User: How can an antibody grip a helical surface where hydrophobic side chains lie among acidic and basic ones? The target is a DUF6165 family protein from Alphaproteobacteria.

Target: MRLKIDVSPGEVIDKLVILSIKAAHIDAADKLAHVRREMAALEEVVGPVVRGHDALPPLIAELREINQALWDIEDALRVHEGKADFGPDFVARARLVYQTNDRRAAVKAKINDLLGSDIAEQKAYSV

Starting antibody Fv: VH: EVQLVESGGGLVQPGGSLRLSCAASEFNFRDAKMSWVRQAPGKGLEWVSVIWLLDLTLYADSVKGRFTISRDSSKNTLYLQMNSLRAEDTAVYYCARHDTPNNGVYWGQGTLVTVSS VL: DIQMTQPPSPLFASVGDRVTITCRASQSVLFQLAWYQQKPGKAPKLLIYKASNLKSGVPSRFSGSGSETEFTLTISSLQPDDFATYYCQQAFLALYTFGQGTKVEIK

Backbone model:
């Protein structure tokens, strides 16, 4: 069963970027093929939207690097967790998770604003 | 191990054009983030251009409008088309592949471009 | 864009010295920093990625530390093979930038 929902272009582009990082980490050919099929479906939707917006490629590049940084931080935290090592380095990396997600949300919002989306993901802020 | 071999460098006059090629040995070329990095004689490393997801491209301001990065996945080849060349474009040009799973960056050996009258 | 600043060249040192090279980013790059070694006529060689991870095959006398805006490459006991130029590179924004390089020369 497939469900259909209205989503912002920033969210679709974010998903495509995440899948591209995931594909780079997959060794198994059958799993890689599944990820690539999902990517191709999103690329078909995103491709026409990206064309003709000169400001969009730098934002997509920034979003990709932010997602890569989150992937890397999560990997490092898993190593610390496996050693039960919750010292200052763990705390510093854990604090960067939410700060980096705030940057991710900001870039997604810029993408949505550029493309005139009525739907946007909102992040909770500590006030 | 990924191997990258650059070619197409040489001597060219100011205002001329040159096309660099980079042959890659790895079959998963389509998904790779590929870039060109240059080093002028006696100088440091300067990022030139990148191509990646959706064949999106970015350029250093110094080369925008003059250089075009592209690739042909069927040939595992990255290209840099360089037009309106200037003396300050004289450098060794490296092809670089960015591998996401912690293998770092694979570098070619470079190809020399000399822009001189 | 993010500017990366290293100490000026040359950095003079003797075999056996502990050598440190700093790299400062104009804005946070989280842990997304790499260190390269380059010798004349050779392509750069990756030493450290993600601030502190040693690339396979790189001697254990090399280490990296730091985060966000301040990073350090350390050579615990300099060997003759370590006289080279060292570059830091931020890998956080897609317009990657390099430091200007720091050449380690014999004292």
């Amino acid at each position: 069963m497939r469900l259909k929902i209205d989503v912002s272009p920033g969210e679709v582009i974010d998903k495509l970027v995440i899948l591209s990082i995931k594909a780079a980490h997959i060794d198994a050919a059958d799993k890689l093929a599944h990820v690539r099929r999902e990517m191709a479906a999103l690329e078909e939707v995103v491709g026409p939207v990206v064309r003709g917006h000169d400001a969009l490629p730098p934002l997509i590049a920034e979003l990709r690097e932010i997602n890569q940084a989150l992937w890397d931080i999560e990997d490092a935290l898993r190593v610390h967790e496996g050693k039960a090592d919750f010292g200052p380095d763990f705390v510093a990396r854990a604090r960067l998770v939410y700060q980096t997600n705030d940057r991710r949300a900001a870039v997604k919002a810029k993408i949505n604003d550029l493309l005139g989306s009525d739907i946007a993901e909102q992040k909770a802020y500590s006030v | 191990e990924v191997q990258l071999v650059e070619s197409g460098g040489g001597l060219v006059q100011p205002g001329g054009s040159l096309r660099l090629s980079c042959a890659a040995s790895e079959f998963n070329f389509r998904d790779a983030k590929m870039s060109w990095v240059r080093q002028a004689p006696g100088k440091g490393l300067e990022w030139v251009s990148v191509i990646w997801l959706l064949d999106l491209t970015l350029y250093a301001d110094s080369v925008k409008g003059r250089f075009t990065i592209s690739r042909d996945s069927s040939k595992n080849t990255l290209y840099l088309q360089m037009n309106s060349l200037r003396a300050e474009d004289t450098a060794v040009y490296y092809c670089a592949r960015h591998d996401t799973p912690n293998n770092g960056v694979y570098w070619g050996q470079g190809t020399l471009v000399t822009v001189s009258s | 864009d993010i500017q990366m600043t290293q100490p000026p060249s040359p950095l003079f040192a003797s075999v056996g010295d502990r050598v440190t090279i700093t790299c400062r980013a104009s804005q946070s790059v989280l842990f997304q920093l790499a260190w390269y070694q380059q010798k004349p006529g050779k392509a750069p060689k990756l030493l450290i990625y993600k601030a502190s991870n040693l690339k396979s095959g790189v001697p254990s006398r090399f280490s990296g530390s730091g985060s966000e805006t301040e990073f350090t490459l350390t050579i615990s006991s300099l060997q003759p093979d370590d006289f080279a130029t060292y570059y830091c590179q931020q890998a956080f924004l897609a317009l990657y930038t390099f430091g200007q390089g720091t050449k380690v020369e014999i004292k």

Advisor: It has to cover the nonpolar patches while giving the nearby charges a partner or access to water. All structures and outcomes here are computed, and none has been confirmed by experiment. Numbering is sequential along each chain and follows no antibody scheme.

User: What does light-chain Q32→K do in CDR-L1?

Advisor: Predicted binding is reduced. The glutamine rests against target A69 and hydrogen-bonds to target D72. Lysine trades both for a salt bridge with target E65, which apparently does not make up for them. The starting design remains the current lead.

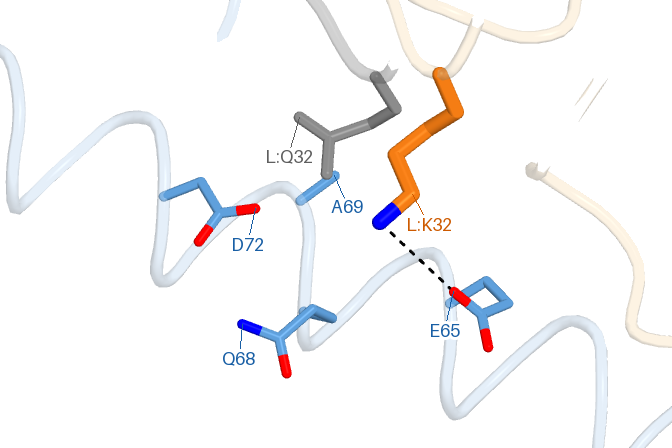
Light-chain Q32→K is shown with the old side chain in gray, the new one in orange, and target E65, Q68, A69 and D72 in blue. In every panel, a dashed line is a polar contact in that particular model; the discussion ignores those that don't recur across predictions.

User: And heavy-chain L53→Y, in CDR-H2?

Advisor: Predicted binding is essentially unchanged, so the mutation is not kept. Leucine lies against target L16 and V17. Tyrosine keeps L16, reaches target S20 and M39, and hydrogen-bonds to target E43. Neighboring heavy-chain W52 and L54 lose some packing, which may offset the gain.

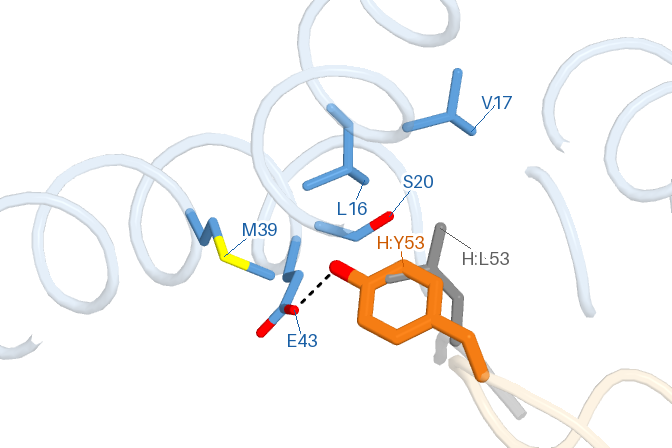
Heavy-chain L53→Y is shown with target L16, V17, S20, M39 and E43.

User: What about light-chain K50→R, in CDR-L2?

Advisor: The calculation has no clear preference, and lysine stays. Either side chain lies against target D72 and forms a salt bridge with it, so the two positive groups seem interchangeable here.

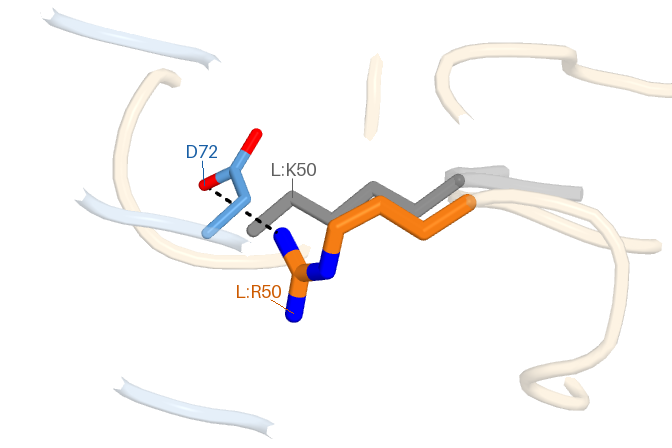
Light-chain K50→R appears beside target D72.

User: How does light-chain F31→Y fare in CDR-L1?

Advisor: The modelled interface improves, and this candidate becomes the current lead. The ring still sits against target R93 and L96, while the added hydroxyl hydrogen-bonds to target D89. Gaining a polar partner while keeping the aromatic packing probably explains the benefit, despite some packing lost at light-chain L30 and E68.

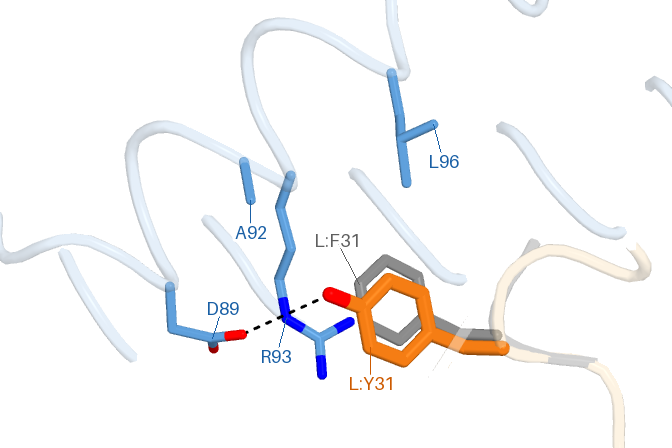
Light-chain F31→Y is shown with target D89, A92, R93 and L96.

User: What happens with heavy-chain D31→Y, in CDR-H1?

Advisor: Predicted binding stays about level, and the current lead stands. Aspartate forms a salt bridge with target R36, whereas tyrosine lies along target R36, M39 and E43 and hydrogen-bonds to that glutamate. The exchange looks roughly even.

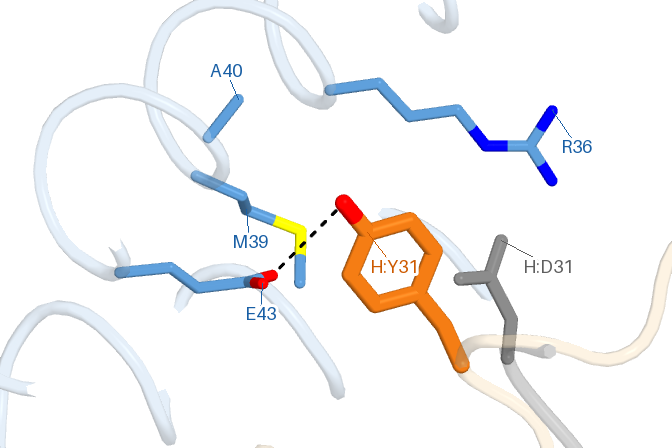
Heavy-chain D31→Y appears with target R36, M39, A40 and E43.

User: And light-chain Q32→L?

Advisor: The modelled interface deteriorates sharply, so glutamine stays. Leucine touches target D72 but cannot hydrogen-bond to it, the contact with target A69 goes, and the antibody shifts on the target. Placing a nonpolar group against a carboxylate in place of its polar partner is a likely cause.

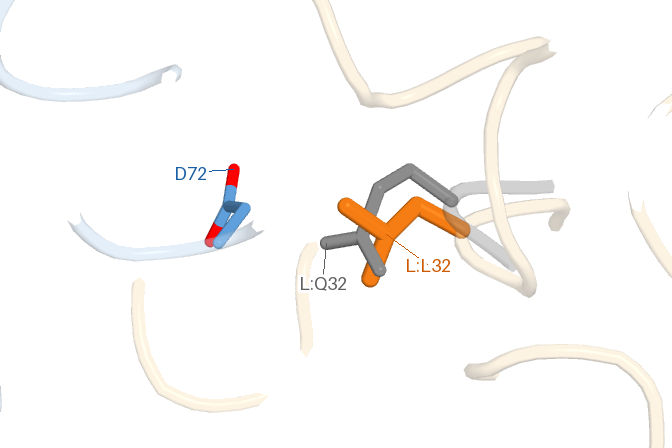
Light-chain Q32→L is shown near target D72, with the old binder laid onto the new pose.

User: What of heavy-chain K33→N + heavy-chain L53→M + light-chain Y31→D + light-chain A94→Y?

Advisor: This candidate is strongly disfavored by the calculation and is dropped. Heavy-chain N33, in CDR-H1, loses the salt bridge to target E65, and light-chain D31 gives up target D89, R93 and L96. Heavy-chain M53 still covers target L16 and V17, while light-chain Y94, in CDR-L3, adds packing against target P58 and A61. The losses seem to dominate, but this result cannot assign blame to one mutation.

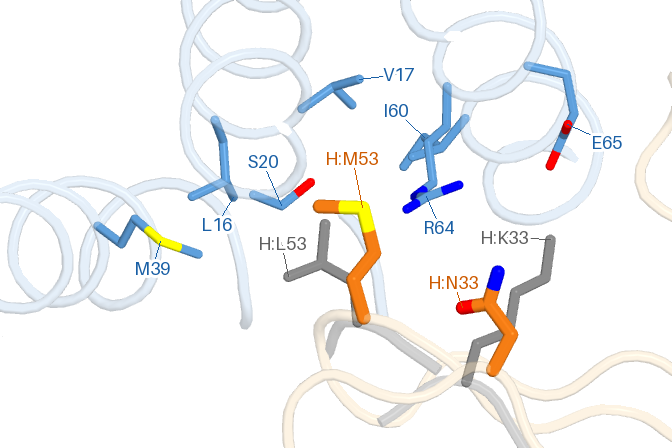
Heavy-chain L53→M + K33→N are shown with target L16, V17, S20, M39, I60, R64 and E65.

User: How does light-chain Q32→K behave on the current lead, next to light-chain Y31?

Advisor: It is predicted to destabilize the complex greatly and is not kept. No reliable binding arrangement emerges, so what replaces glutamine's contacts with target A69 and D72 cannot be described.

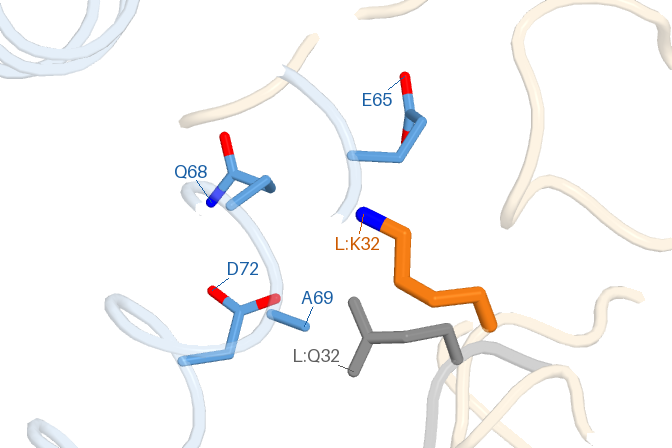
Light-chain Q32→K appears with target E65, Q68, A69 and D72.

User: And light-chain Y31→D alone?

Advisor: Predicted binding is severely reduced, so tyrosine stays. The antibody can no longer be placed with confidence. Plausibly, aspartate removes the ring that covers target R93 and L96 and brings a negative charge toward target D89.

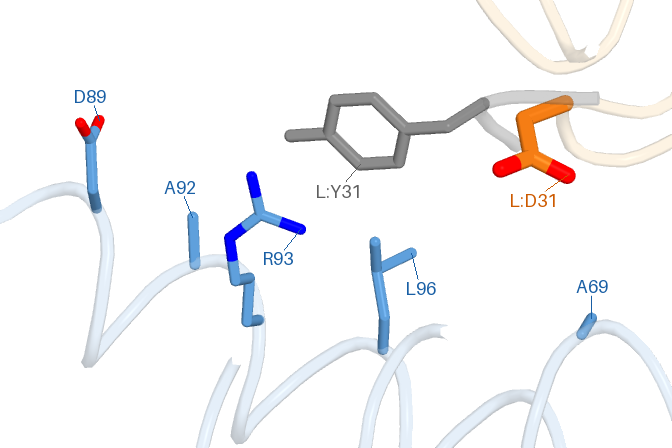
Light-chain Y31→D is shown with target A69, D89, A92, R93 and L96.

User: What does heavy-chain W52→R do in CDR-H2?

Advisor: It is expected to reduce affinity substantially and is discarded. Tryptophan spreads over target I60, A61 and R64, while the arginine candidate has no dependable modelled complex. Losing that broad ring and adding a positive charge near target R64 could both contribute.

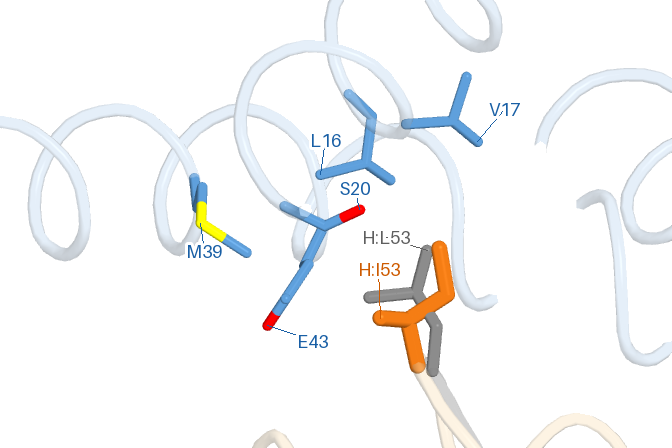
Heavy-chain L53→I is shown with target L16, V17, S20, M39 and E43.

User: What is the effect of heavy-chain L53→I, which precedes heavy-chain W52→R and starts from the same current lead?

Advisor: Predicted binding is about the same, and leucine stays. Leucine rests on target L16, V17 and S20, whereas isoleucine only grazes L16 and S20, and heavy-chain R30 loses its salt bridge to target E43. The contacts do not explain why this costs so little, but the position appears more tolerant than its neighbor, heavy-chain W52.

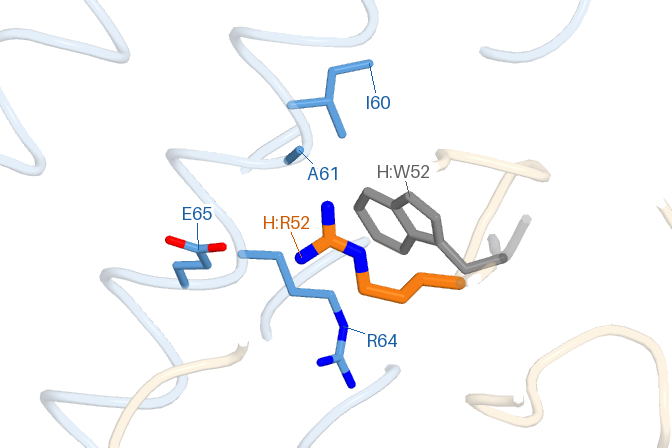
Heavy-chain W52→R appears with target I60, A61, R64 and E65.

User: What about light-chain A91→V, in CDR-L3?

Advisor: The modelled interface is about as good as before, so alanine stays. Both side chains only skim target E65, and the extra methyl groups seem to find nothing useful to cover.

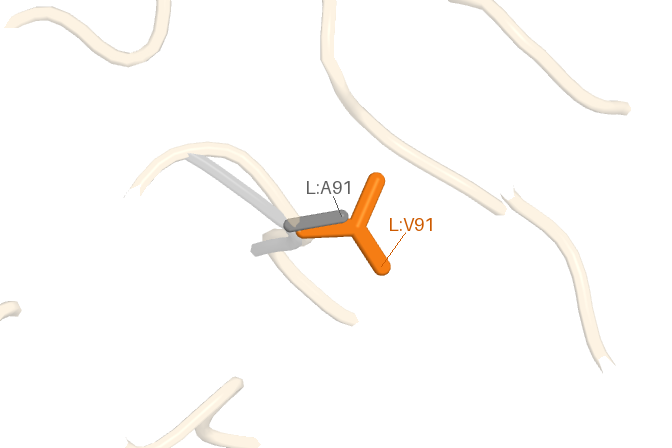
Light-chain A91→V is shown with no target residue close enough to be drawn.

User: How about heavy-chain D31→Y + L53→Y + L56→V + P101→R?

Advisor: The combination is expected to enhance affinity and becomes the current lead. In CDR-H3, proline only brushes target A24 and H25, whereas arginine reaches target D27 to form a salt bridge. Heavy-chain Y31 swaps its predecessor's salt bridge for packing against target R36 and M39. Heavy-chain Y53 extends to target M39 and hydrogen-bonds to target E43, and heavy-chain V56, in CDR-H2, keeps the contacts with target P57 and I60.

Each tyrosine is neutral alone, which makes the new salt bridge an attractive explanation. No candidate isolates the arginine, however, and the mutations may cooperate.

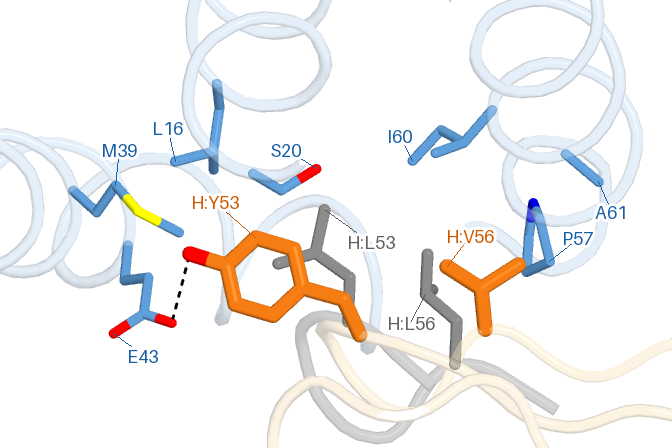
Heavy-chain L53→Y + L56→V are shown with target L16, S20, M39, E43, P57, I60 and A61.

User: And light-chain L93→F, in CDR-L3?

Advisor: It is favored by the calculation and joins the current lead. Leucine makes marginal contact with target E62 and R103, and phenylalanine only grazes the latter. Light-chain A94 settles against target A61, but the contacts offer no clear explanation.

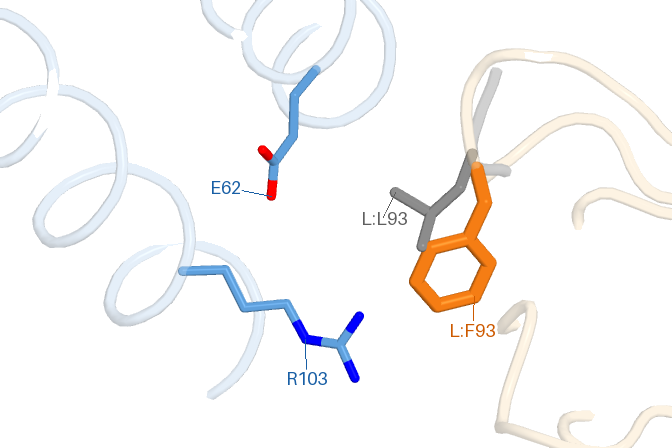
Light-chain L93→F appears with target E62 and R103.

User: What does heavy-chain Y31→I do?

Advisor: Expected affinity hardly moves, so tyrosine stays. Isoleucine leaves target R36 and M39 for target A23, while heavy-chain R101 gains a hydrogen bond to the backbone of target H25. This position seems to accommodate quite different side chains.

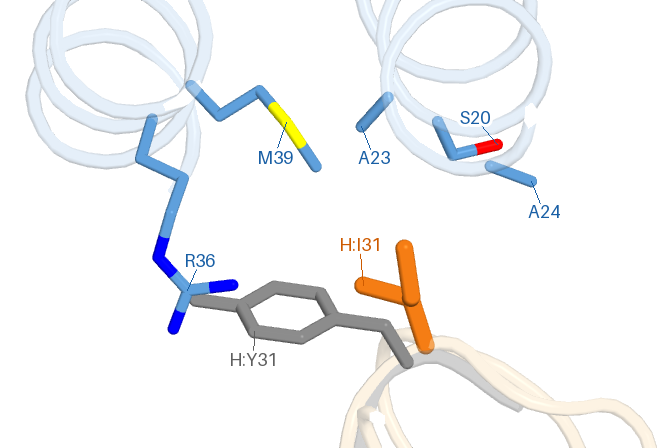
Heavy-chain Y31→I is shown with target S20, A23, A24, R36 and M39.

User: And heavy-chain K33→I?

Advisor: The modelled interface deteriorates, and lysine is retained. Isoleucine still touches target R64 and removes the positive charge beside it, but forfeits the salt bridge to target E65. Light-chain Y31 also loses its hydrogen bond to target D89. The salt bridge appears to be worth more than relief from the nearby repulsion.

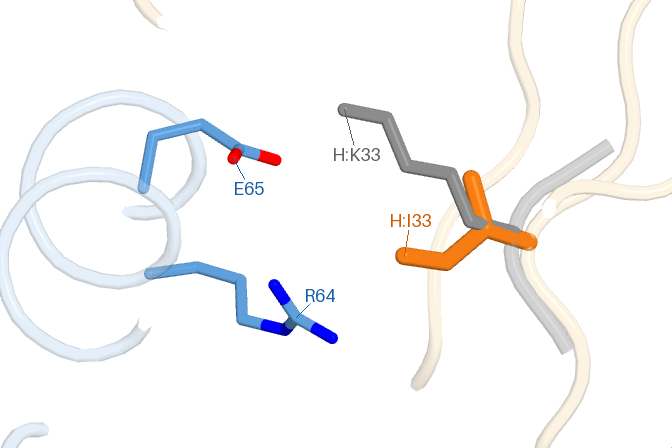
Heavy-chain K33→I appears with target R64 and E65.

User: What comes of heavy-chain Y31→R + heavy-chain T57→K + light-chain L30→W + light-chain F93→H?

Advisor: Predicted binding is greatly reduced, and the current lead stands. Heavy-chain R31 pairs with target E43 but comes close to the like charge of target R36. Heavy-chain K57, in CDR-H2, scarcely meets target P57, just like the threonine. In CDR-L1, light-chain W30 gives up target L96, and its neighbor Y31 loses target D89 and R93. Light-chain H93 holds no consistent contact. Disturbance of CDR-L1 may matter, but the effects cannot be separated.

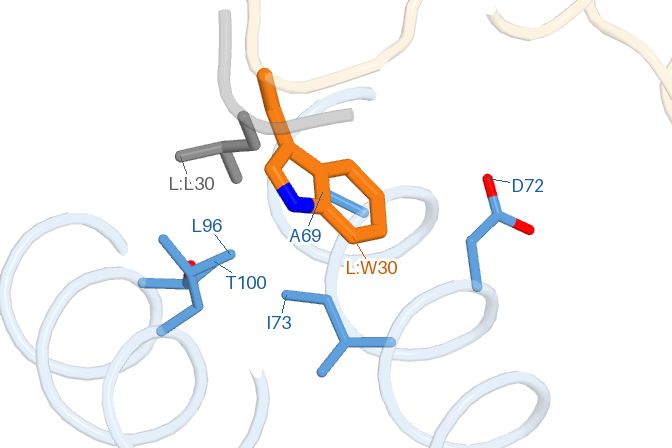
Light-chain L30→W is shown with target A69, D72, I73, L96 and T100.

User: Which design comes out best overall?

Advisor: It carries heavy-chain D31→Y + L53→Y + L56→V + P101→R and light-chain F31→Y + L93→F. Its predicted binding is greatly improved over the start, and its interface is modelled with confidence.

Final design: VH: EVQLVESGGGLVQPGGSLRLSCAASEFNFRYAKMSWVRQAPGKGLEWVSVIWYLDVTLYADSVKGRFTISRDSSKNTLYLQMNSLRAEDTAVYYCARHDTRNNGVYWGQGTLVTVSS VL: DIQMTQPPSPLFASVGDRVTITCRASQSVLYQLAWYQQKPGKAPKLLIYKASNLKSGVPSRFSGSGSETEFTLTISSLQPDDFATYYCQQAFFALYTFGQGTKVEIK

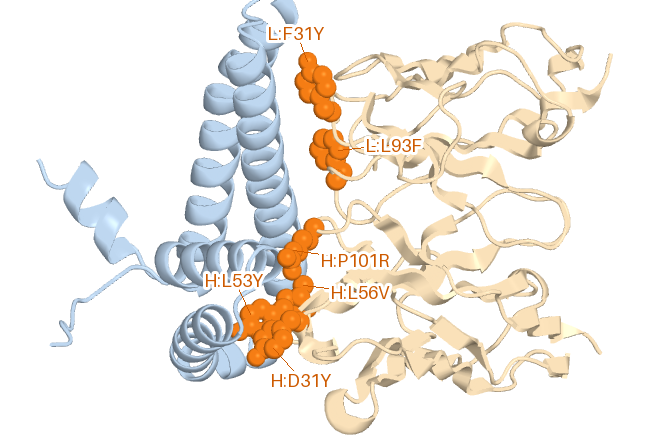
The whole final complex is shown with the target in pale blue, the binder in pale orange, and side chains that differ from the start as orange spheres.

User: What does this target want from a binder?

Advisor: The predictions favor aromatic packing combined with well-placed partners for the target's acidic residues. On the light chain, that means tyrosine at 31 for target D89, R93 and L96, glutamine at 32 for target D72, and lysine or arginine at 50. Phenylalanine is preferred to leucine at light-chain 93, for unclear reasons.

On the heavy chain, they favor lysine at 33 for target E65 and tryptophan at 52 against target R64, with hydrophobic CDR-H2 neighbors covering target L16 and P57 through A61. Heavy-chain R101, paired with target D27, is supported as part of a combination. Heavy-chain positions 31 and 53 allow more variety.

The predictions argue against lysine or leucine at light-chain 32, aspartate at light-chain 31, arginine at heavy-chain 52, and removing the positive charge at heavy-chain 33.